The target was a DUF4402 domain-containing protein from Pseudoalteromonas.

Target sequence: MKKMSLTALFISSLALSGQAIADDFMITKEKQPSRMLVLSSAGGLSTTEFSVLNIDLSDIPYGSKTGTITGVSYTSAGYADPSNETVELCFSRAYSTAPFKCIEINPNDSGNTATFNGEAFKAGISASIVHRVEATGNFHYAEPSRKESITFHYSTY

Starting minibinder sequence: NEKEDFEFIIEVLFAAQAGKFSKNKKKIKKYLKELKKLRKKYKDNEKMQMLIDAAIEQLESMLQ

The predicted pose of the binder on its target:
């Protein structure tokens, strides 16, 4: 049976090809969100922004510091009962002050989204987690339940 | 004057929370300076202090 001579070479070439295709990278940012001041009638807002900075890329090979988004992973905090809180994950293109697109996510959750796939990855992009809490008639601080994180997954292809 | 200061603080707080100052460090630092002046002015007003401190905290988190 001679399948091993051609199949083994093809499998080895595919494995090397697969390793070249595995030029996938990730950058994780973690932050403590600010406490939220909830106004008695207007409610409350909190935004945590996760920007990719040049220092975040210091351990990435020079030719691999840019690419294409292949996924965004997140861990959100919570400020209130889930029924009184809405949370959005937003993505902003490099050096833009406005989000390109936002999606709704859950508070106190971890997840992955492909919504931003195809966007350019480079220093200057950002993601943000935006919390809105309904007014309760009382003026108070709400504390975030935990730190928040964003992982940018990208490919150099 | 207090009403005008209150409206300014609220406007800055909501703008900061909405990400309106994203990547604009010069504007963030300018508002921080003004808010710190207002914090002194209203040192005996607990509600104003809470509003001002919340705006400052949000703006400082954006400088990171």
């Amino acid at each position: 049976m001679k399948k091993m001579s051609l199949t083994a070479l093809f499998i080895s070439s595919l494995a090397l090809s697969g390793q070249a295709i595995a030029d996938d990278f990730m950058i994780t940012k973690e932050k403590q969100p600010s406490r939220m001041l909830v106004l008695s009638s207007a409610g409350g807002l909190s935004t945590t922004e996760f920007s990719v900075l040049n220092i975040d890329l210091s351990d990435i090979p020079y030719g691999s510091k840019t690419g294409t988004i292949t996924g965004v992973s997140y861990t959100s905090a919570g400020y209130a009962d889930p029924s009184n809180e809405t949370v959005e994950l937003c993505f902003s293109r490099a050096y833009s002050t406005a989000p390109f697109k936002c999606i709704e996510i859950n508070p106190n959750d971890s997840g992955n989204t492909a919504t931003f796939n195809g966007e350019a990855f480079k220093a200057g992009i950002s993601a943000s987690i935006v919390h809105r809490v309904e007014a309760t008639g009382n003026f108070h601080y709400a504390e975030p339940s935990r730190k928040e994180s964003i992982t940018f997954h990208y490919s150099t292809y | 004057n207090e009403k005008e200061d209150f409206e300014f603080i609220i406007e800055v707080l909501f703008a900061a929370q909405a990400g309106k100052f994203s990547k604009n460090k010069k504007k963030i630092k300018k508002y921080l300076k003004e808010l710190k002046k207002l914090r002194k002015k209203y040192k005996d007003n607990e509600k104003m202090q809470m509003l001002i401190d919340a705006a400052i905290e949000q703006l400082e988190s954006m400088l990171q």

Every structure and outcome described here was computed, and none rests on a binding measurement.

The first candidate carried S61N, in the binder's third helix, where the serine only grazed target K31, S34 and T47. Predicted binding was stronger, and this became the current lead. N61 hydrogen-bonded to the backbone of target Q32, probably because its longer side chain reached a loop that serine could hardly use. Nearby, binder E57 and Q64 gained hydrogen bonds through their own backbones to target S34 and K31, respectively.

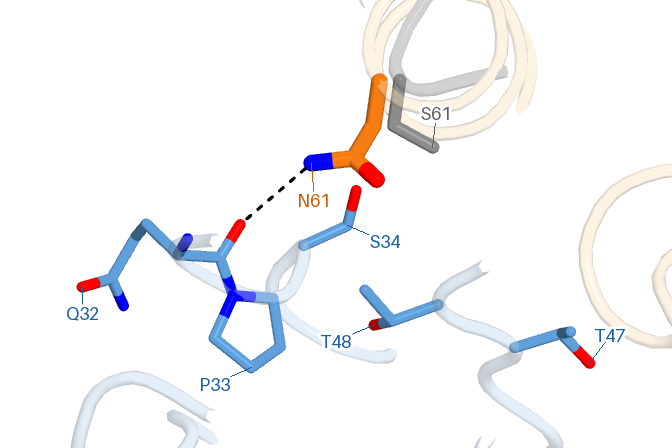
S61N beside target Q32, P33, S34, T47 and T48, with the old side chain in gray, the new one in orange and target residues in blue. Dashes in these pictures mark polar contacts in a single prediction; the text follows the consensus of the predictions, so the two can differ.

F8K and I10L came next, both in the first helix and neither at a residue in steady contact with the target. The pair was predicted to stabilize the complex and was carried forward. K8 stayed clear of the target and L10 just brushed target L39, so the contacts explained little of the gain.

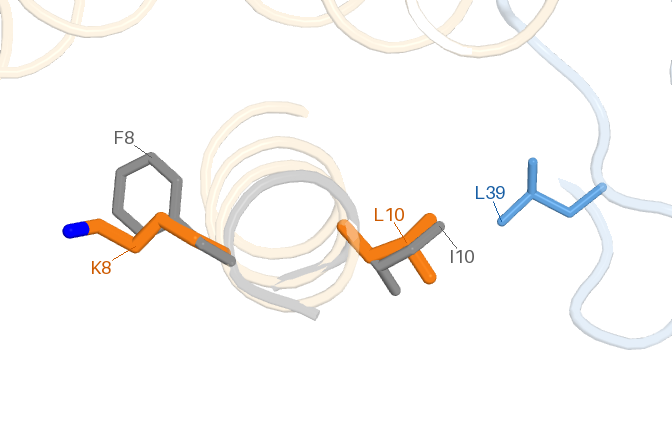
I10L and F8K, shown with target L39.

The next candidate combined L38Y, A54G and E57D. Binder L38, in the second helix, lay off the interface; in the third, A54 rested on target L37, while E57 formed a salt bridge with target R35 and a backbone hydrogen bond to S34. Predicted affinity was essentially unchanged, and the current lead stood. Y38 found no partner, G54 only skimmed target L37 and Y141, and D57 kept the salt bridge without the backbone bond. Binder N61 settled against target S34, so small losses and gains may have cancelled.

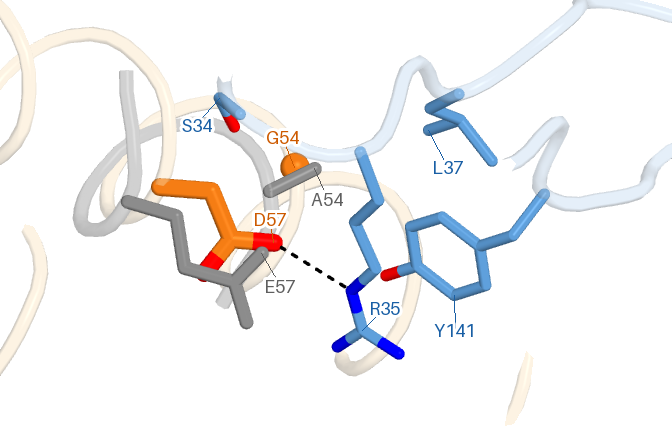
E57D and A54G with target S34, R35, L37 and Y141.

I9V, E34A, N61F and M62Q were tried together. Of the original binder residues only N61 engaged the target, hydrogen-bonding to K31 and Q32. Predicted affinity fell, and the set was dropped. F61 lay against target P33, S34 and T48, but a phenyl ring cannot make the amide's hydrogen bond. Binder K23 exchanged its bonds to the backbone of target R93 and G124 for a salt bridge with E49, and binder M50 lost its backbone bond to target Y141. Giving up polar contacts at 61 was a plausible cause, though not an isolated one.

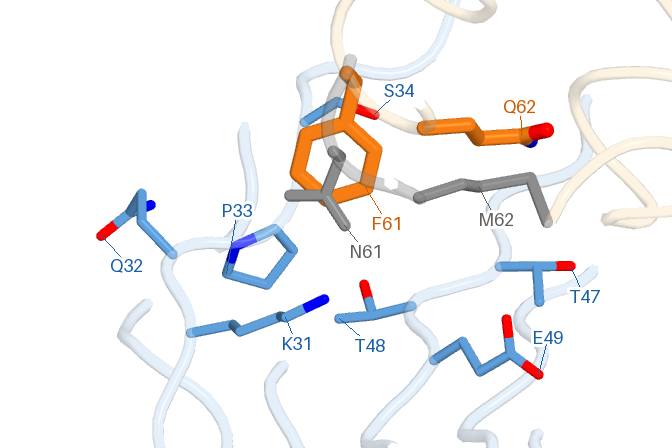
N61F and M62Q among target K31, Q32, P33, S34, T47, T48 and E49.

F14L was then paired with M62Y. Binder F14, in the first helix, lay on target L39 and A42, whereas M62 had no lasting contact. Predicted binding held level, so neither was adopted. The smaller L14 only grazed target L39, Y62 lightly touched target K31 and E49, and the backbone of binder G19 gained a hydrogen bond to target T47. The ring at 14 was apparently dispensable, or its loss was offset.

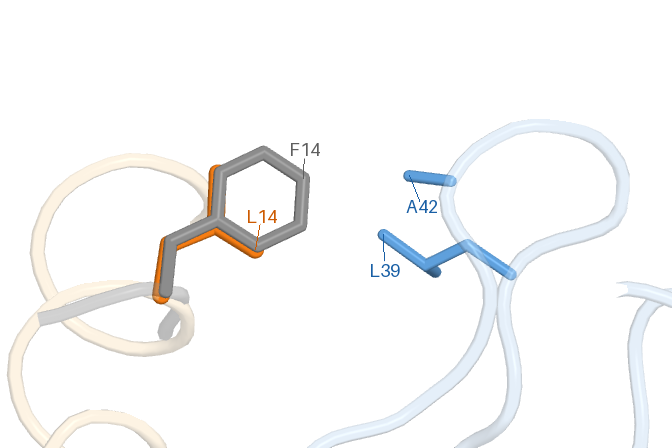
F14L next to target L39 and A42.

Another candidate brought together L13F, S22P, L35A and I52A. Binder L13 brushed target L37; S22, in the loop after the first helix, hydrogen-bonded to target E49 and leaned on T97; L35 and I52 had no steady target contacts. Predicted binding was far weaker, and the candidate was discarded. No reliable bound arrangement emerged, leaving no new contacts to inspect. Proline removes the serine hydroxyl and constrains the backbone, but the bulkier F13 or the loss of hydrophobic bulk from two helices could also have been responsible.

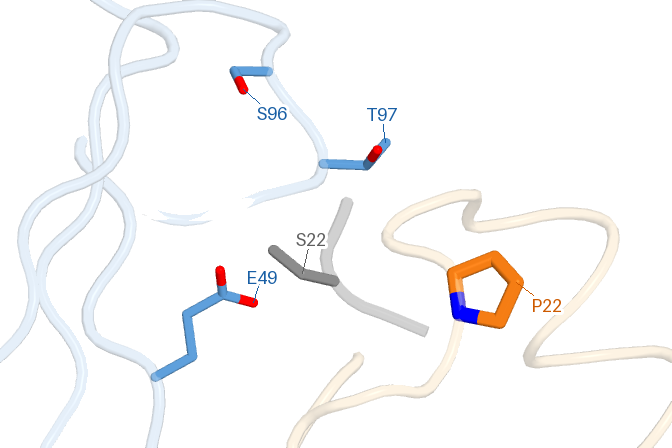
S22P near target E49, S96 and T97, with the variant laid onto the earlier design's pose.

A54G was next tested alone, removing the binder methyl group that sat on target L37. It was predicted to diminish binding and was not kept. G54 retained only a faint contact with target Y141, and binder K47 came away from target F139, although binder Q17 gained a hydrogen bond to the backbone of target L37. Lost hydrophobic contact and glycine's poor helix propensity probably both contributed, a cost that other replacements seemed to have masked earlier.

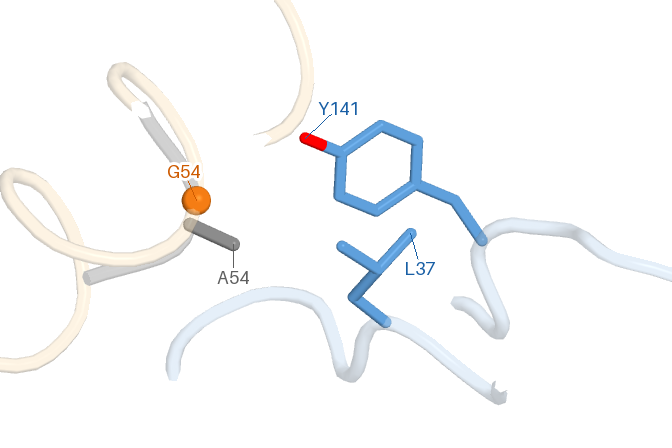
A54G with target L37 and Y141.

The following candidate joined K20D, D53Q, A54G and M62Y. Binder K20, in the loop, and M62 had no steady partners, D53 skimmed target Y141, and A54 rested on target L37. Predicted affinity rose, making this the current lead. D20 stayed off the target and Q53 and G54 touched it only lightly, but Y62 now lay against target T47 and E49. Binder S22 and K23 also closed on E49, and N61 on target S34, while K23 let go of target R93 and G124. The tyrosine's broad contact with the strand may have helped outweigh the glycine, but M62Y had brought no net gain alongside F14L, so the credit belonged to the combination.

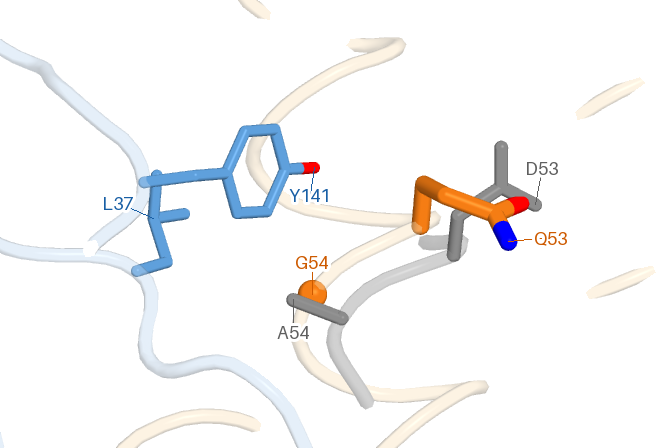
A54G and D53Q beside target L37 and Y141.

L13A, F14M, A18K and L51I all altered interface residues. Binder L13 covered target L37 and L39, F14 lay on L39 and A42, the backbone of A18 bonded to target T47, and L51, in the third helix, met target F139. Together the replacements were predicted to destabilize the complex severely, and they were rejected. A13 lost touch with the target, while M14 reached target L37 and L39, K18 kept the backbone bond and added target L45, and I51 stayed on F139. Binder Q17 and K23 gained contacts, but E57 lost its salt bridge with target R35 and Q58 its hydrogen bond to target S46. Stripping the leucine at 13 from the hydrophobic patch was one likely contributor.

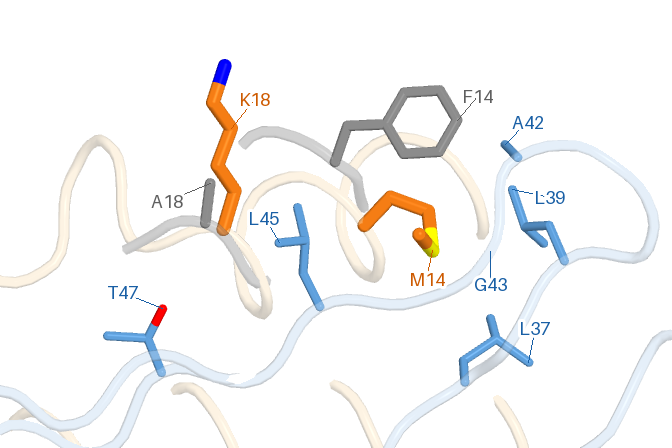
F14M and A18K with target L37, L39, A42, G43, L45 and T47.

The next candidate shortened three binder side chains through F14L, L51V and E57D. F14 had been lying on target L39 and A42, L51 on target F139, and E57 against target R35 in a salt bridge. This set was predicted to boost binding and became the current lead. L14 held target L39, now joined by binder L10, and V51 held F139. D57 kept the salt bridge and made a backbone hydrogen bond to target S34, although binder K23 eased off target E49 and Q58 released target S46. Smaller residues of the same character may have let the helices seat better, but F14L and E57D had each appeared in neutral candidates, and no replacement could be singled out.

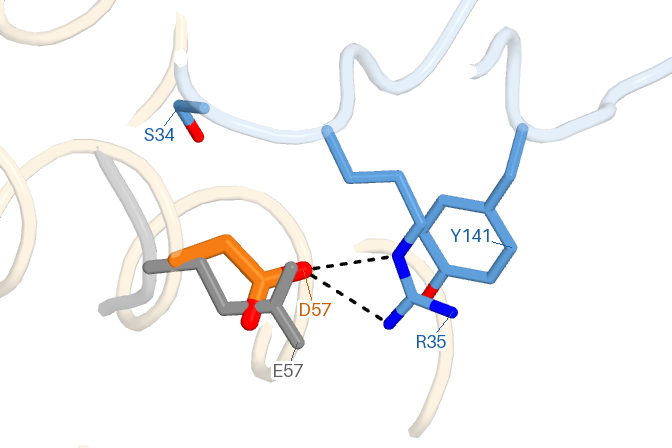
E57D with target S34, R35 and Y141.

K3A, K27L and I28T changed residues in the first and second helices that made no steady target contact. Predicted affinity barely moved, and the current lead was retained. The new side chains also stayed off the target. Binder G19 picked up target T47 and binder K23 picked up target E49 and S92, to no evident benefit.

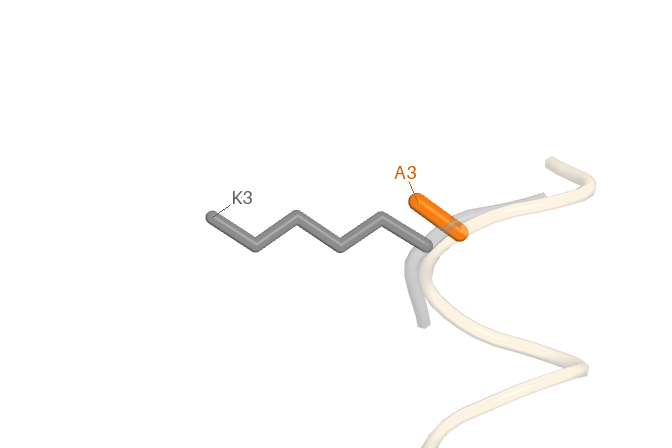
K3A, with no target residue close enough to be drawn.

I9V, F21Y, K27L and I52A likewise involved binder residues without steady target contacts, spread across all three helices and the first loop. Predicted binding was stronger, and all four were carried forward. None of the new residues engaged the target, but binder L13 and V51 both gained contact with target L37. An indirect adjustment in how the helices sat together seemed likely, though its source was unclear.

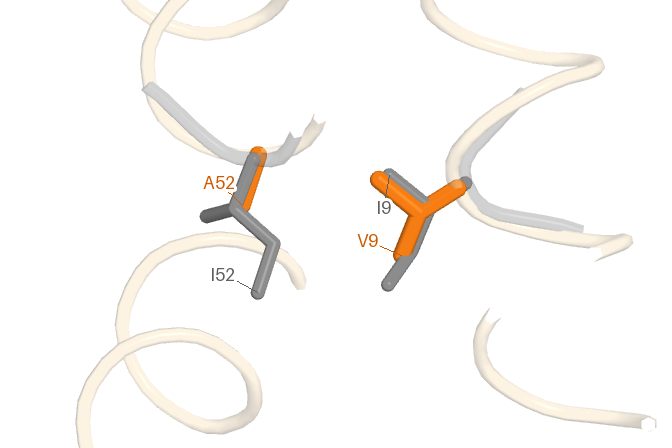
I9V and I52A, with no target residue near enough to be drawn.

M50L altered a third-helix residue that spanned target L37, F139 and Y141 and hydrogen-bonded through its backbone to Y141. Predicted affinity fell, so methionine stayed. L50 preserved the backbone bond, but its side chain reached only F139. Binder L13 and V51 also slipped off target L37, and binder Q58 lost its backbone bond to target S34. The long, flexible methionine apparently bridged this patch in a way that branched leucine could not.

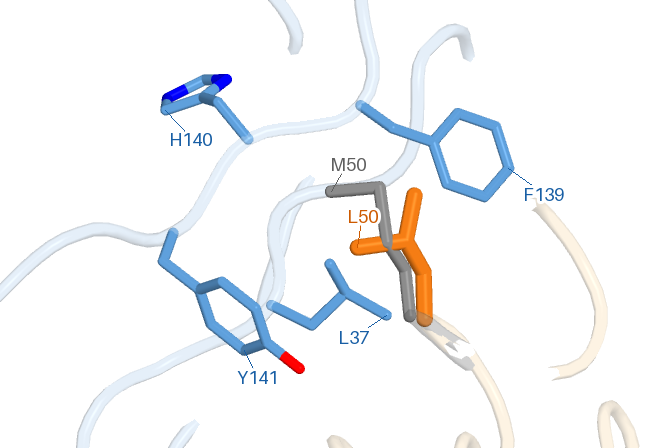
M50L against target L37, F139, H140 and Y141.

V51W and Q64W were introduced together. Binder V51 sat on target L37 and F139, while the C-terminal Q64 lay against target K31 and hydrogen-bonded to the backbone of Q32. The pair was predicted to destabilize the complex and was set aside. W51 touched target L39 and F139 but not L37, and W64 merely grazed K31. Binder L10 lost target L39, M50 lost target L37, and S22 lost its hydrogen bond to target E49. The indole at 51 may have crowded its neighbors, while the one at 64 forfeited a polar contact.

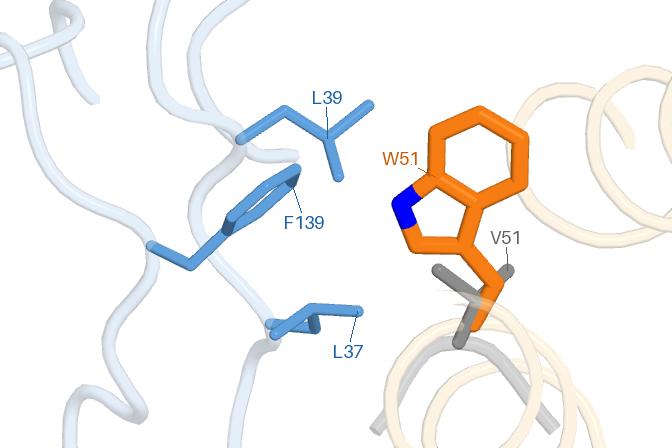
V51W with target L37, L39 and F139.

Q17A, Q49K, N61D and Q64D formed the next candidate. Binder Q17, in the first helix, hydrogen-bonded to the backbone of target L37 and L45, lay on L45, and bonded through its own backbone to target T47. Binder Q49 skimmed target Y141, while N61 and Q64 both bonded to the backbone of target Q32 and leaned on S34 and K31, respectively. Predicted binding was much weaker, and the current lead remained. The complex could not be modelled with confidence. Alanine has no side-chain hydrogen bonds to offer, and aspartate cannot donate one to a backbone carbonyl, so polar anchors may have failed in both helices.

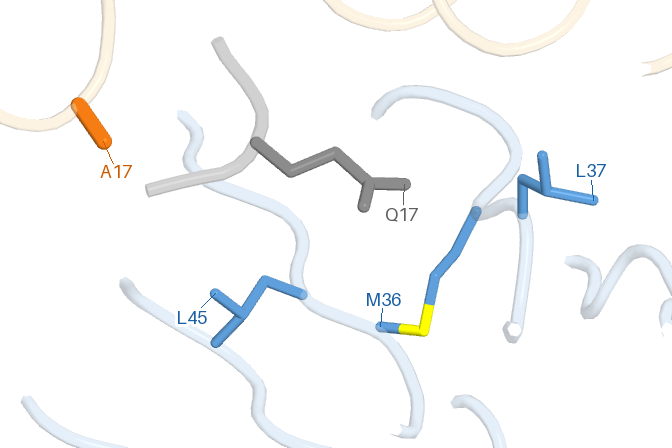
Q17A near target M36, L37 and L45, with the variant overlaid on the earlier design's pose.

Q17I then changed only the binder glutamine that gripped the backbone of target L37 and L45. Predicted affinity dropped sharply, and the replacement was rejected. Again no dependable binding mode was found. Isoleucine offers hydrophobic bulk but no amide, suggesting that even among these leucines the target needed a partner for its backbone. Losing that amide might also have sufficed to undo the Q17A candidate.

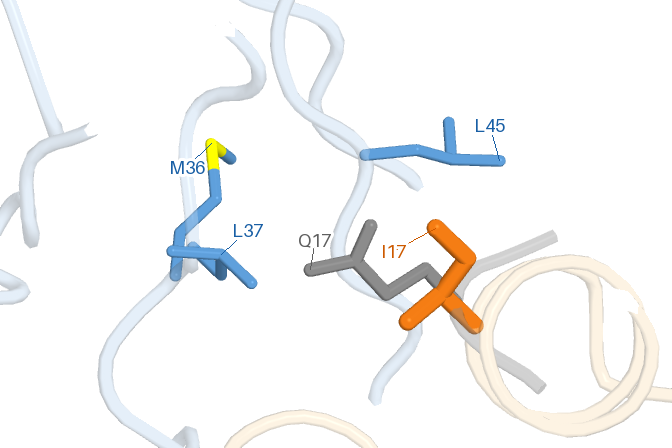
Q17I beside target M36, L37 and L45.

L10V shortened a first-helix residue that rested on target L39. Predicted binding was about the same, and leucine was retained. V10 only brushed L39, binder L13 lost target L37, and binder Q58 lost its backbone bond to target S34. Position 10 seemed to lie at a forgiving edge of the hydrophobic patch.

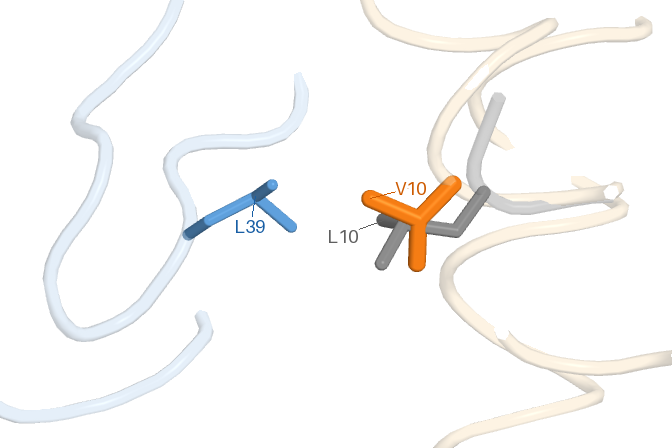
L10V next to target L39.

M50G was combined with Y62R. Binder M50 covered target L37, F139 and Y141, and Y62 lay on target T47. The pair was predicted to diminish binding greatly and was not adopted. No credible pose remained. Glycine removed the side chain that even leucine had failed to replace and probably loosened the helix, although the arginine's share could not be separated.

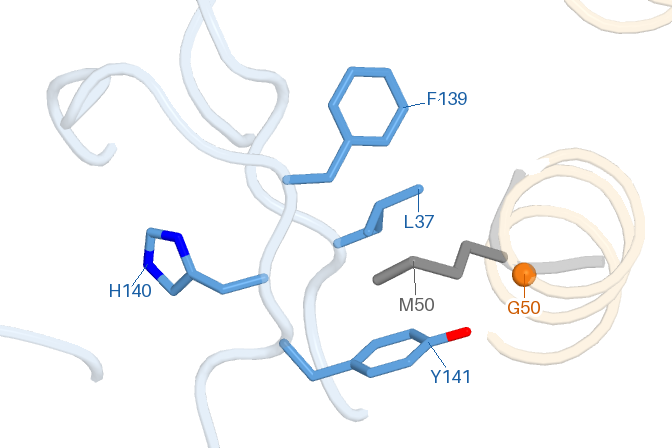
M50G near target L37, F139, H140 and Y141, with the variant laid onto the earlier design's pose.

The best design overall was therefore the candidate that added I9V, F21Y, K27L and I52A to the previously accepted S61N, F8K, I10L, K20D, D53Q, A54G, M62Y, F14L, L51V and E57D. Its predicted binding was far stronger than that of the starting design, and its interface was modelled with confidence.

Final sequence: NEKEDFEKVLEVLLAAQAGDYSKNKKLIKKYLKELKKLRKKYKDNEKMQMVAQGAIDQLENYLQ

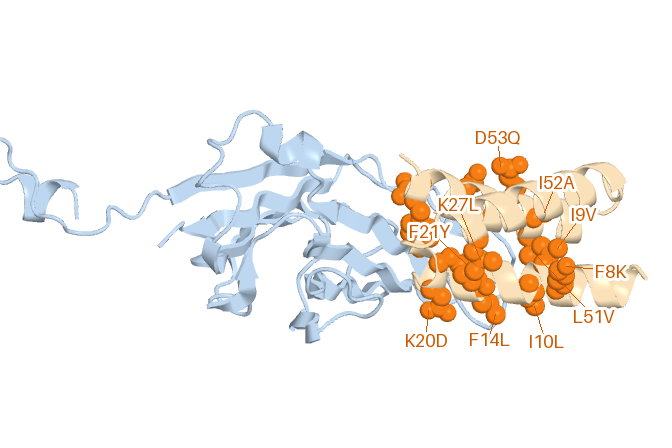
The whole final complex, with the target in pale blue, the binder in pale orange and the side chains that differ from the start as orange spheres.

Overall, the predictions favored a binder that covered the hydrophobic patch of target L37, L39, F139 and Y141 while hydrogen-bonding to the nearby backbone. The clearest preferences, each tested alone, were glutamine at binder 17 for the backbone of target L37 and L45, methionine at 50 to span the patch, and asparagine at 61 for the backbone of target Q32. Moderate aliphatic side chains suited binder 10, 13 and 51. Around them, the favored design used an acidic residue at 57 for target R35, S22 and K23 for target E49, Q58 and Y62 for target T47, and Q64 for target K31 and Q32, though these were not tested individually.

The predictions argued against nonpolar residues at binder 17, against leucine or glycine at 50, and against glycine at 54 without compensating changes. Less certainly, since they came in combinations, they disfavored alanine or phenylalanine at 13, proline at 22, tryptophan at 51, and aromatic or acidic replacements for the amides at 61 and 64.